# Mutations in a minibinder against a conjugal transfer protein

The starting design is a helical minibinder of 66 residues, modelled with its second, third and fourth helices against a conjugal transfer protein from Pseudomonadota.

Target sequence: MRKPRTAKQQLAELVTRSNDDVFLPRDFTRASPDSAEYDTVLRAARALVREGMLVRLGYGVYARTRQSPITGKPMLTAPGGLEGAVRQALDKLKVVWQPGQAAQDYNSGRSTQIPVNASFRVANRFSRKISFRGKEVVFERSEV

Starting design: QPVELTEAEKEKAAKLLKRKAGEGNDAYYRRILDGLQGLSLAKIRAIFRTIDPKLWAKFVAWDASQ

Predicted structure:
């Protein structure tokens, strides 16, 4: 006898096999947000967060993680870490953005100083708070 | 008891810790982390101690910032 896969098992497989490092709820399910199926999937996402496979960066934004061999704490799988994960998230949310100056300097090797907070310039009004392990991403508005 | 690296391990570790041309800090440290996957913390510390002791503090700071 074979048991059906649980919602958590299905979601874990999706996350593990994905080429994405960042997920929105629509990447998890096609179900309507007002459906029981949607709620079941989001509960599964929260379970994966508790297990350290995902982290919730903000409202409706999840990122894949792995465990640090040094600290044991979750680390983002996205290239570029939090900055890279935010880029994927902003692209999926269709937000026009540019990187902040300090992050560019560090990632290019022009600075050895690790930026305290990732920063992005955004062209549209964007109000969603994004954070990871107590570090909040700074969103600077572009004019127009 | 300090962990000592074999000569083969030293060669592999030296190659791993060498920054590639044009490699930015995040890409560099992520590549190092990937190459250390599966190793014990004691072995990881031995690699840095043996190959590039000054890099250890920078790597730990980068890891903690992730």

On helix 2, binder D26 and R30 hydrogen-bond to the target backbone, L33 rests on target R66, P69 and M75, and D34 forms a salt bridge with target R66. Binder L41, W56, F59 and D63, from helices 3 and 4, gather around target I70, while binder W62 and Q66 meet target M75. Nothing here is measured: the structures are predictions, and each mutation's effect is inferred from a computed assessment of the interface. Each candidate is made from and compared with the best design so far, called the baseline.

Candidate 1. W62R puts arginine in place of the helix 4 tryptophan that lies against target M75. For binding to the target, the mutation is predicted to be harmful. The binder cannot be placed reliably, so its new contacts are unknown. A flexible, charged side chain is probably a poor substitute for a broad ring against methionine.

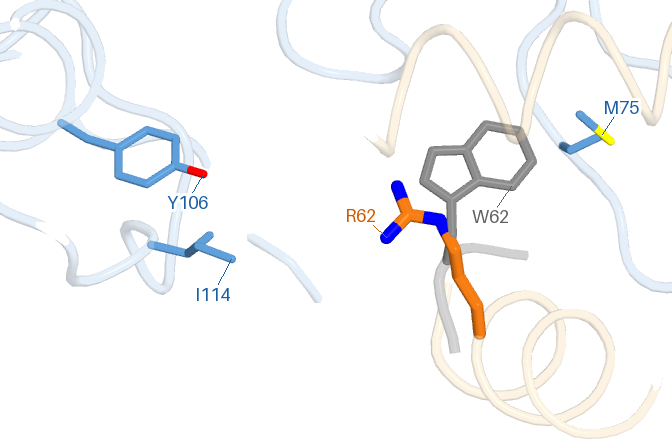
Binder W62R near target M75, Y106 and I114, with the old side chain in gray, the new one in orange and target residues in blue. Dashes in these pictures mark polar contacts in a single prediction; the text goes by what most predictions agree on, which may be fewer bonds.

Candidate 2. W62L replaces the same tryptophan, the partner of target M75, with leucine. Here the predicted consequence is that binding worsens, and no dependable structure of the complex emerges. Leucine is nonpolar but smaller, which suggests that this position needs the size or flat shape of tryptophan as well as its hydrophobicity.

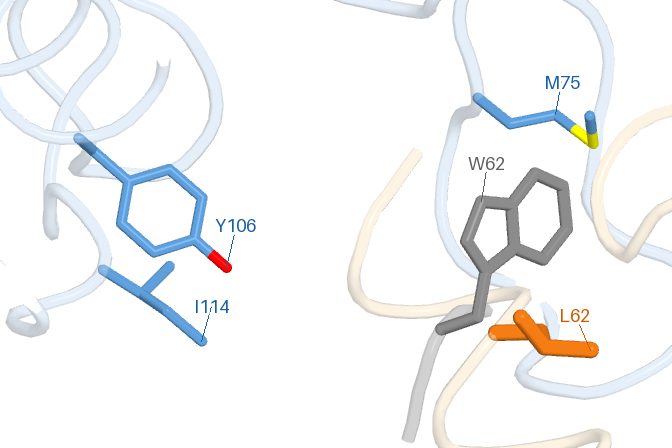
Binder W62L with target M75, Y106 and I114.

Candidate 3. D26T and R30I change the helix 2 residues that hydrogen-bond to the backbone of target G80 and L76, respectively, and L41F enlarges a helix 3 contact with target I70. The computed call: far worse. The binder's position is uncertain. Isoleucine cannot supply arginine's side-chain hydrogen bond, which may contribute, but the three mutations cannot be judged separately.

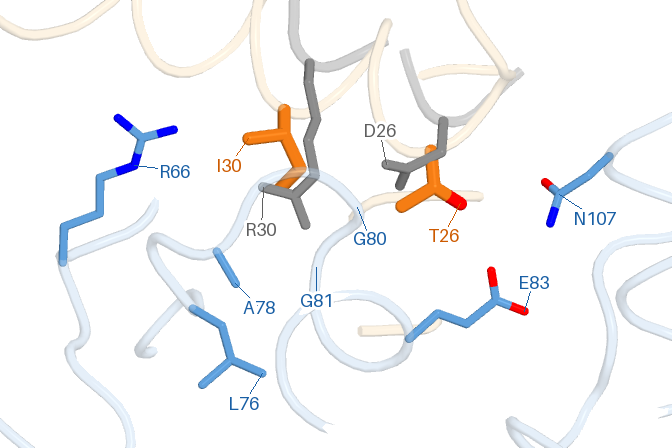
Binder R30I and D26T among target residues including R66, L76, A78 and G80.

Candidate 4. D34L removes the helix 2 salt bridge to target R66, and D63H replaces a helix 4 aspartate that hydrogen-bonds to target S68 and touches I70. For predicted binding, the pair is harmful. There is no trustworthy pose to inspect. Both mutations take a negative charge from the interface, but this candidate alone does not show which matters.

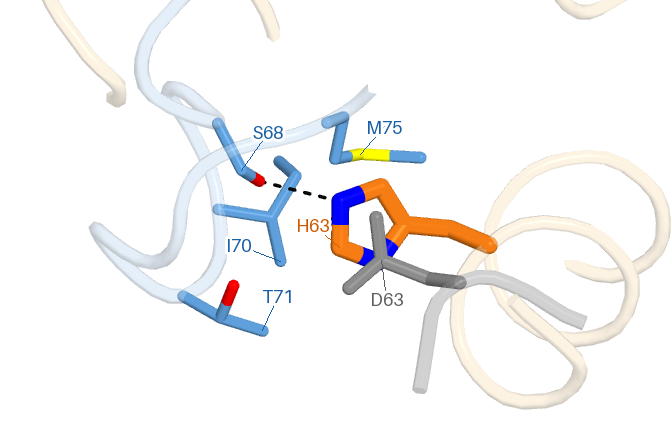
Binder D63H beside target S68, I70, T71 and M75.

Candidate 5. G24E alters a loop glycine that grazes target N107 and S108, D26H alters the hydrogen-bond partner of target G80, and D63P alters that of target S68. With all three, modelled binding worsens, and the arrangement of the complex is unresolved. Proline may disturb helix 4, and the loop may need glycine's flexibility, though neither effect is isolated.

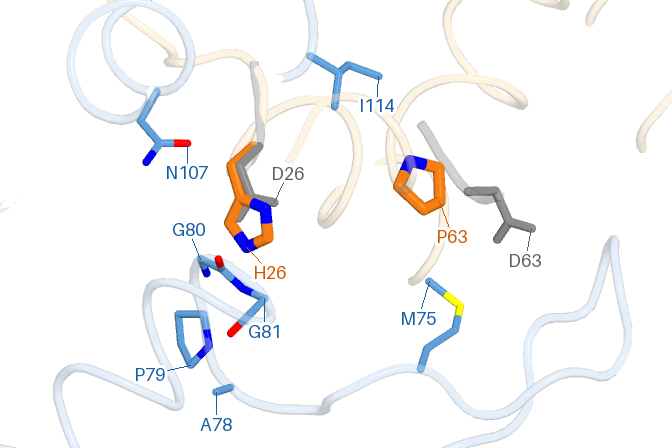
Binder D63P and D26H, with the variant laid onto the earlier design's pose, near target M75, P79, G80 and N107.

Candidate 6. D34L alone exchanges the aspartate paired with target R66 for leucine. The predicted call: about the same, so the starting design remains the baseline. Binder L34 only brushes target R66, and binder Q37 packs against that arginine while L33 ceases to. The backbone of binder Q66 also gains a hydrogen bond to target R133. The salt bridge appears dispensable, which points to D63H, alone or together with D34L, as the trouble in candidate 4.

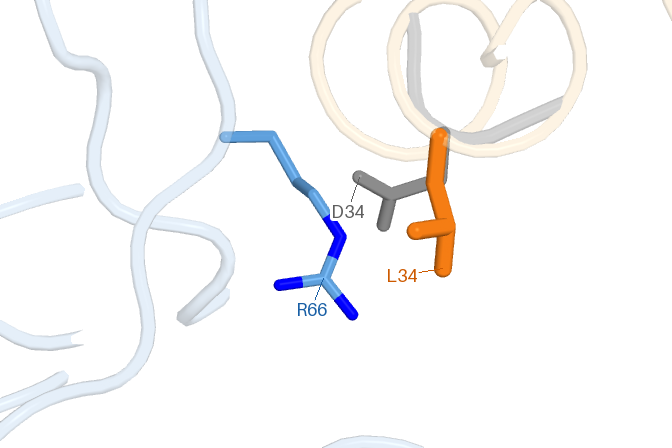
Binder D34L beside target R66, with the old binder laid onto the new pose.

Candidate 7. L33F enlarges the helix 2 leucine that touches target R66, P69 and M75, while D34L and D63H again replace the aspartates that engage target R66 and S68. For binding to the target, the combination is predicted to be beneficial, and all three mutations enter the baseline. Binder F33 keeps the leucine's partners and adds target Q67 and S68. Binder H63 retains the hydrogen bond to target S68 and packs against S68, I70, T71 and M75, while binder L34 just reaches target T77. Only L33F separates this design from candidate 4, so phenylalanine makes the difference in this background, probably by spreading its ring along the target strand. Whether the other two mutations help alongside it is unknown.

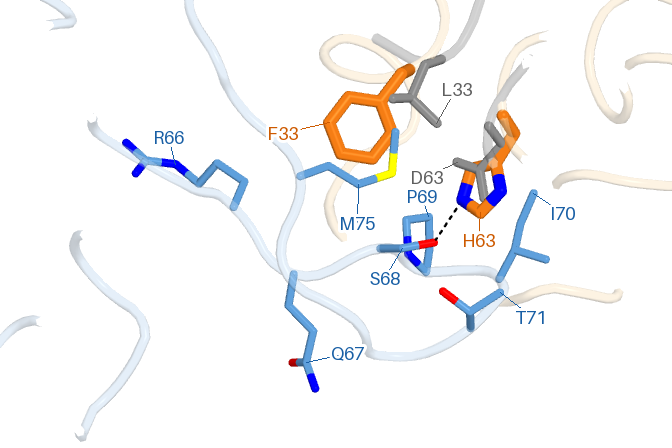
Binder L33F and D63H with target R66, Q67, S68, P69, I70, T71 and M75.

Candidate 8. S65L changes a serine at the end of helix 4 whose backbone hydrogen-bonds to target K135. Predicted binding holds, and the mutation is not carried forward. Leucine keeps the bond, which needs no particular side chain and may explain the tolerance. Elsewhere, binder Q37 and W56 settle against target R66 and I70, respectively, and binder F33 eases off target S68.

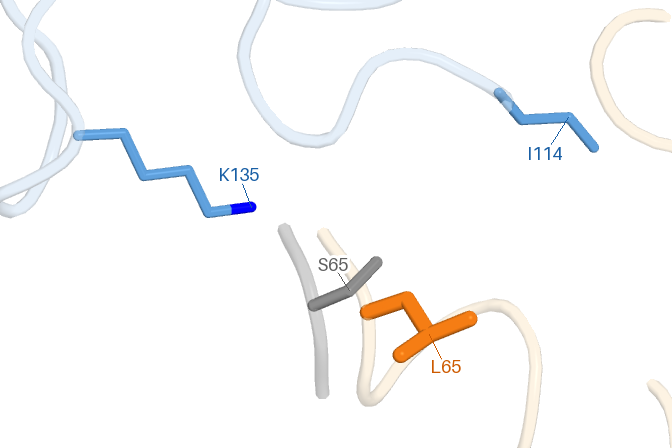
Binder S65L near target I114 and K135.

Candidate 9. W62K substitutes lysine for the tryptophan covering target M75. The computed call: far worse. No reliable binding mode is found. As with arginine and leucine earlier, the likely cost is the lost aromatic surface, perhaps compounded here by a charge beside a nonpolar target residue.

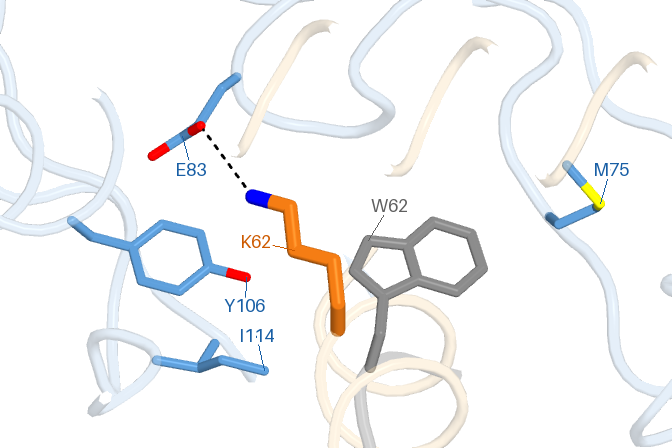
Binder W62K with target M75, E83, Y106 and I114.

Candidate 10. D26P replaces the helix 2 aspartate bonded to the backbone of target G80, and W62Y puts a different aromatic residue at the contact with target M75. For predicted binding, the pair is very harmful, and the new contacts cannot be established. Proline cannot make the aspartate's hydrogen bond, and tyrosine offers a smaller ring than tryptophan. Either change or both could be responsible.

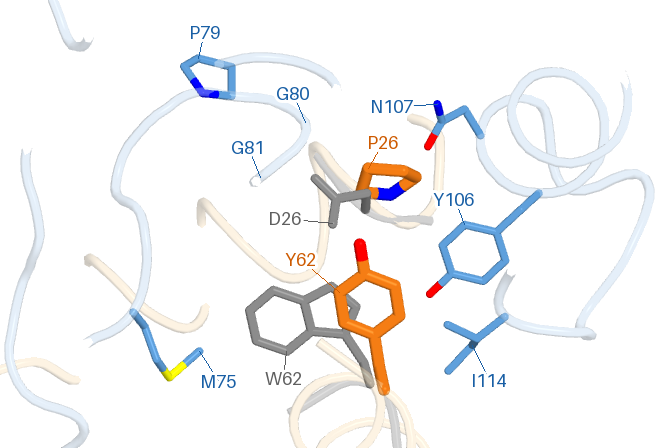
Binder D26P and W62Y, with the variant laid onto the earlier design's pose, near target M75, P79, G80 and Y106.

Candidate 11. F33Q replaces the ring lying across target R66 through P69 and M75. It comes with L41A, at a residue now only skimming target P69 and I70, and S65M, at the backbone contact with target K135. Modelled binding worsens greatly, leaving no credible pose. Loss of the phenylalanine is a natural suspect, although alanine at binder position 41 could also loosen the packing between helices.

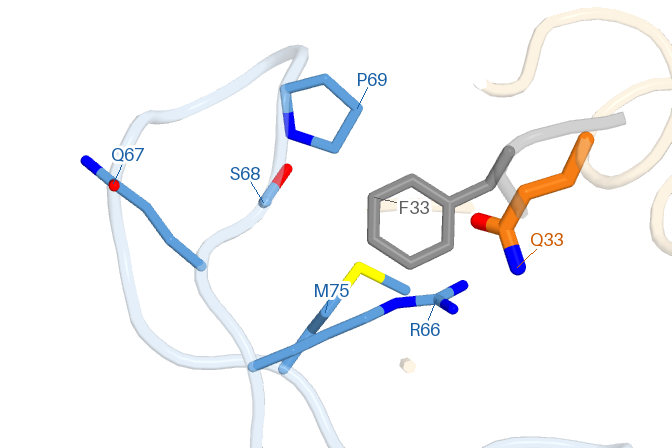
Binder F33Q with target R66, Q67, S68, P69 and M75.

Candidate 12. F33R changes only the phenylalanine, whose partners include target R66, P69 and M75. The predicted call: far worse. The complex is too uncertain to read contacts from, but the effect belongs to this one position. Arginine probably fits the nonpolar proline and methionine poorly, and it would bring a positive charge close to target R66.

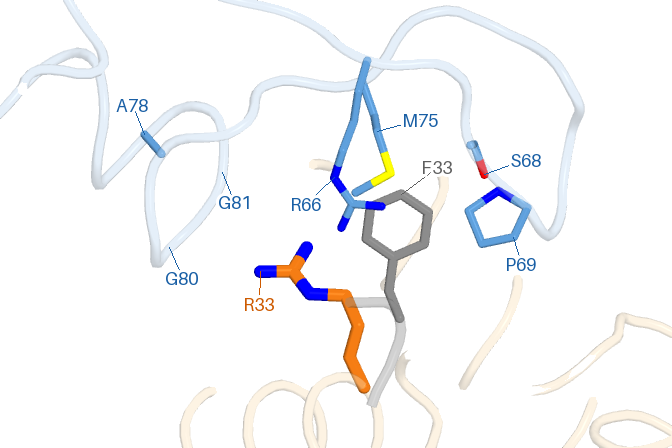
Binder F33R among target residues including R66, S68, P69 and M75.

Candidate 13. D26N neutralizes the aspartate that meets target G80, and Q66R changes the binder's last residue, which leans on target M75. For binding to the target, the two together are predicted to be very harmful, and the binder has no well-defined placement. Both make the binder more positive, which might be unfavorable near target R66, R133 and K135, but their separate effects are unknown.

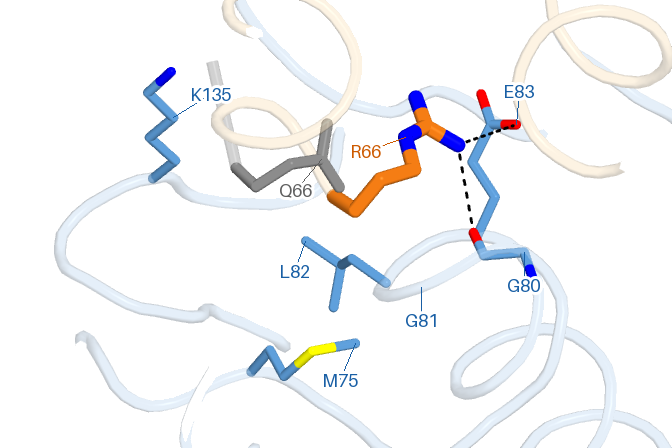
Binder Q66R near target residues including M75, L82, E83 and K135.

Candidate 14. F33G removes the side chain that spans target R66 through P69 and M75. The expected consequence is weaker binding. Glycine makes only faint contact with target P69 and M75. Binder I44 also loses its packing against target P69, as does binder H63 against target T71, although the backbone of binder Q66 gains a hydrogen bond to target R133. The ring seems both to cover this patch and to help seat neighboring side chains.

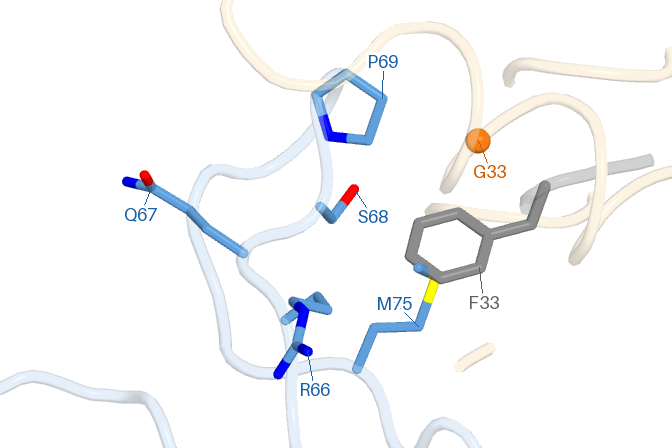
Binder F33G with target R66, Q67, S68, P69 and M75.

Candidate 15. Q37I changes a loop glutamine in light contact with target R66, Q67 and P69. The computed call: better, and this becomes the baseline. Binder I37 packs against target R66, L34 against target T77, and W56 and V60 against target I70. Hydrogen bonds from binder D26 and R30 to the backbone of target G80 and A78 are lost, as is the packing of binder H63 on target T71. The gain may come from broader nonpolar contact across the interface more than from isoleucine itself.

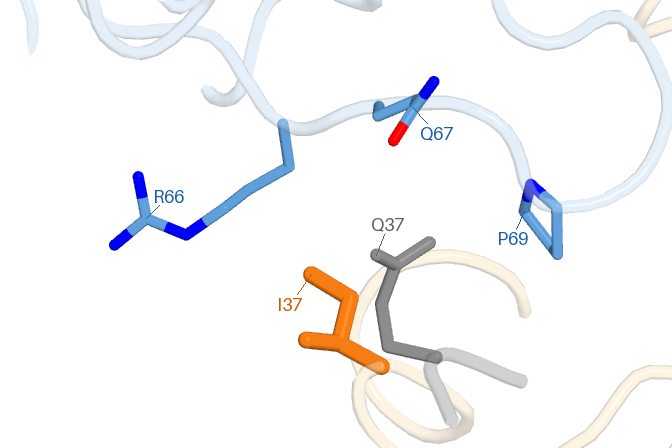
Binder Q37I beside target R66, Q67 and P69.

Candidate 16. I37Q returns the loop residue touching target R66 to glutamine, and F59W enlarges a helix 4 ring that rests on target I70. For predicted binding, the pair is beneficial, and it sets a new baseline. Both positions keep their partners, and binder H63 gains packing against target S68. This design differs from candidate 7 only by F59W and ranks above it, so tryptophan earns the credit for that difference. Its larger ring may cover target I70 more fully, though the contacts alone do not explain the gain.

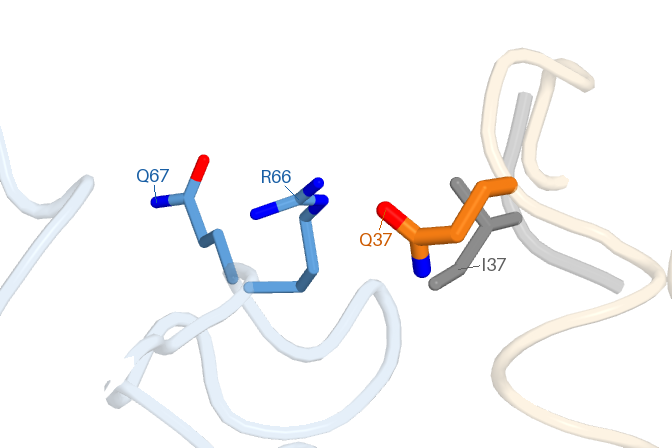
Binder I37Q beside target R66 and Q67.

Candidate 17. S65N changes the serine at the end of helix 4, which by now only grazes target K135. Modelled binding holds, and the baseline keeps serine. Asparagine makes the same marginal contact. Together with S65L, this suggests that the side chain here contributes little.

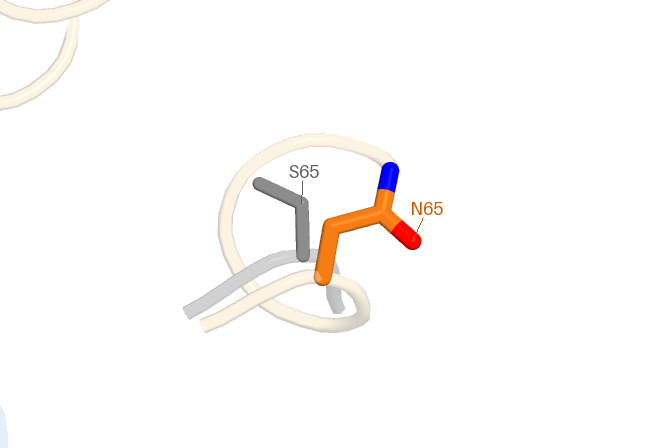
Binder S65N, with no target residue close enough to be drawn.

The best design overall is candidate 16, which carries L33F, D34L, F59W and D63H. It is predicted to bind far better than the starting design, and its interface is modelled with confidence.

Final design: QPVELTEAEKEKAAKLLKRKAGEGNDAYYRRIFLGLQGLSLAKIRAIFRTIDPKLWAKWVAWHASQ

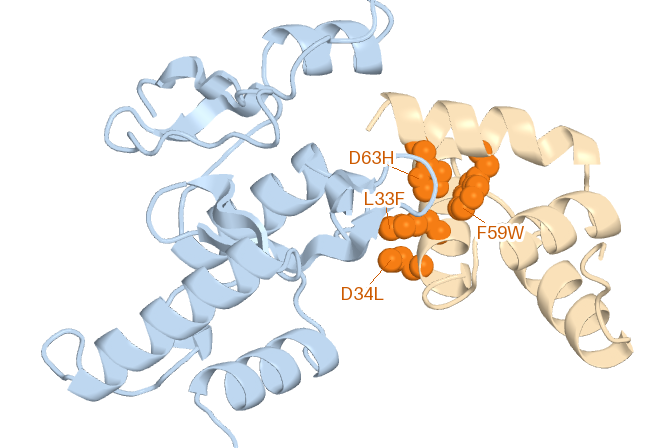
The whole final complex, with the target in pale blue, the binder in pale orange and the side chains that differ from the start as orange spheres.

The predictions favor a binder that covers the target's strand and loop surface from R66 to T77 with large aromatic and nonpolar side chains. They favor phenylalanine at binder position 33, across target R66 through P69 and M75, and tryptophan at position 62, against target M75. Tryptophan is also preferred at binder position 59, where it joins W56 and V60 around target I70, with binder I44 on the neighboring target P69.

The favored design keeps hydrogen bonds from binder R30 to the backbone of target L76 and from binder H63 to target S68, though neither position is tested alone and histidine fares well only in designs that have F33. A salt bridge to target R66 appears unnecessary. Binder position 37 can pack against that arginine as glutamine or isoleucine, and position 65 accepts serine, leucine or asparagine. The predictions disfavor glycine or arginine at binder position 33, and leucine or a positive charge at position 62. They also suggest caution at binder D26, since every candidate that changes it fares worse, although always in the company of other mutations.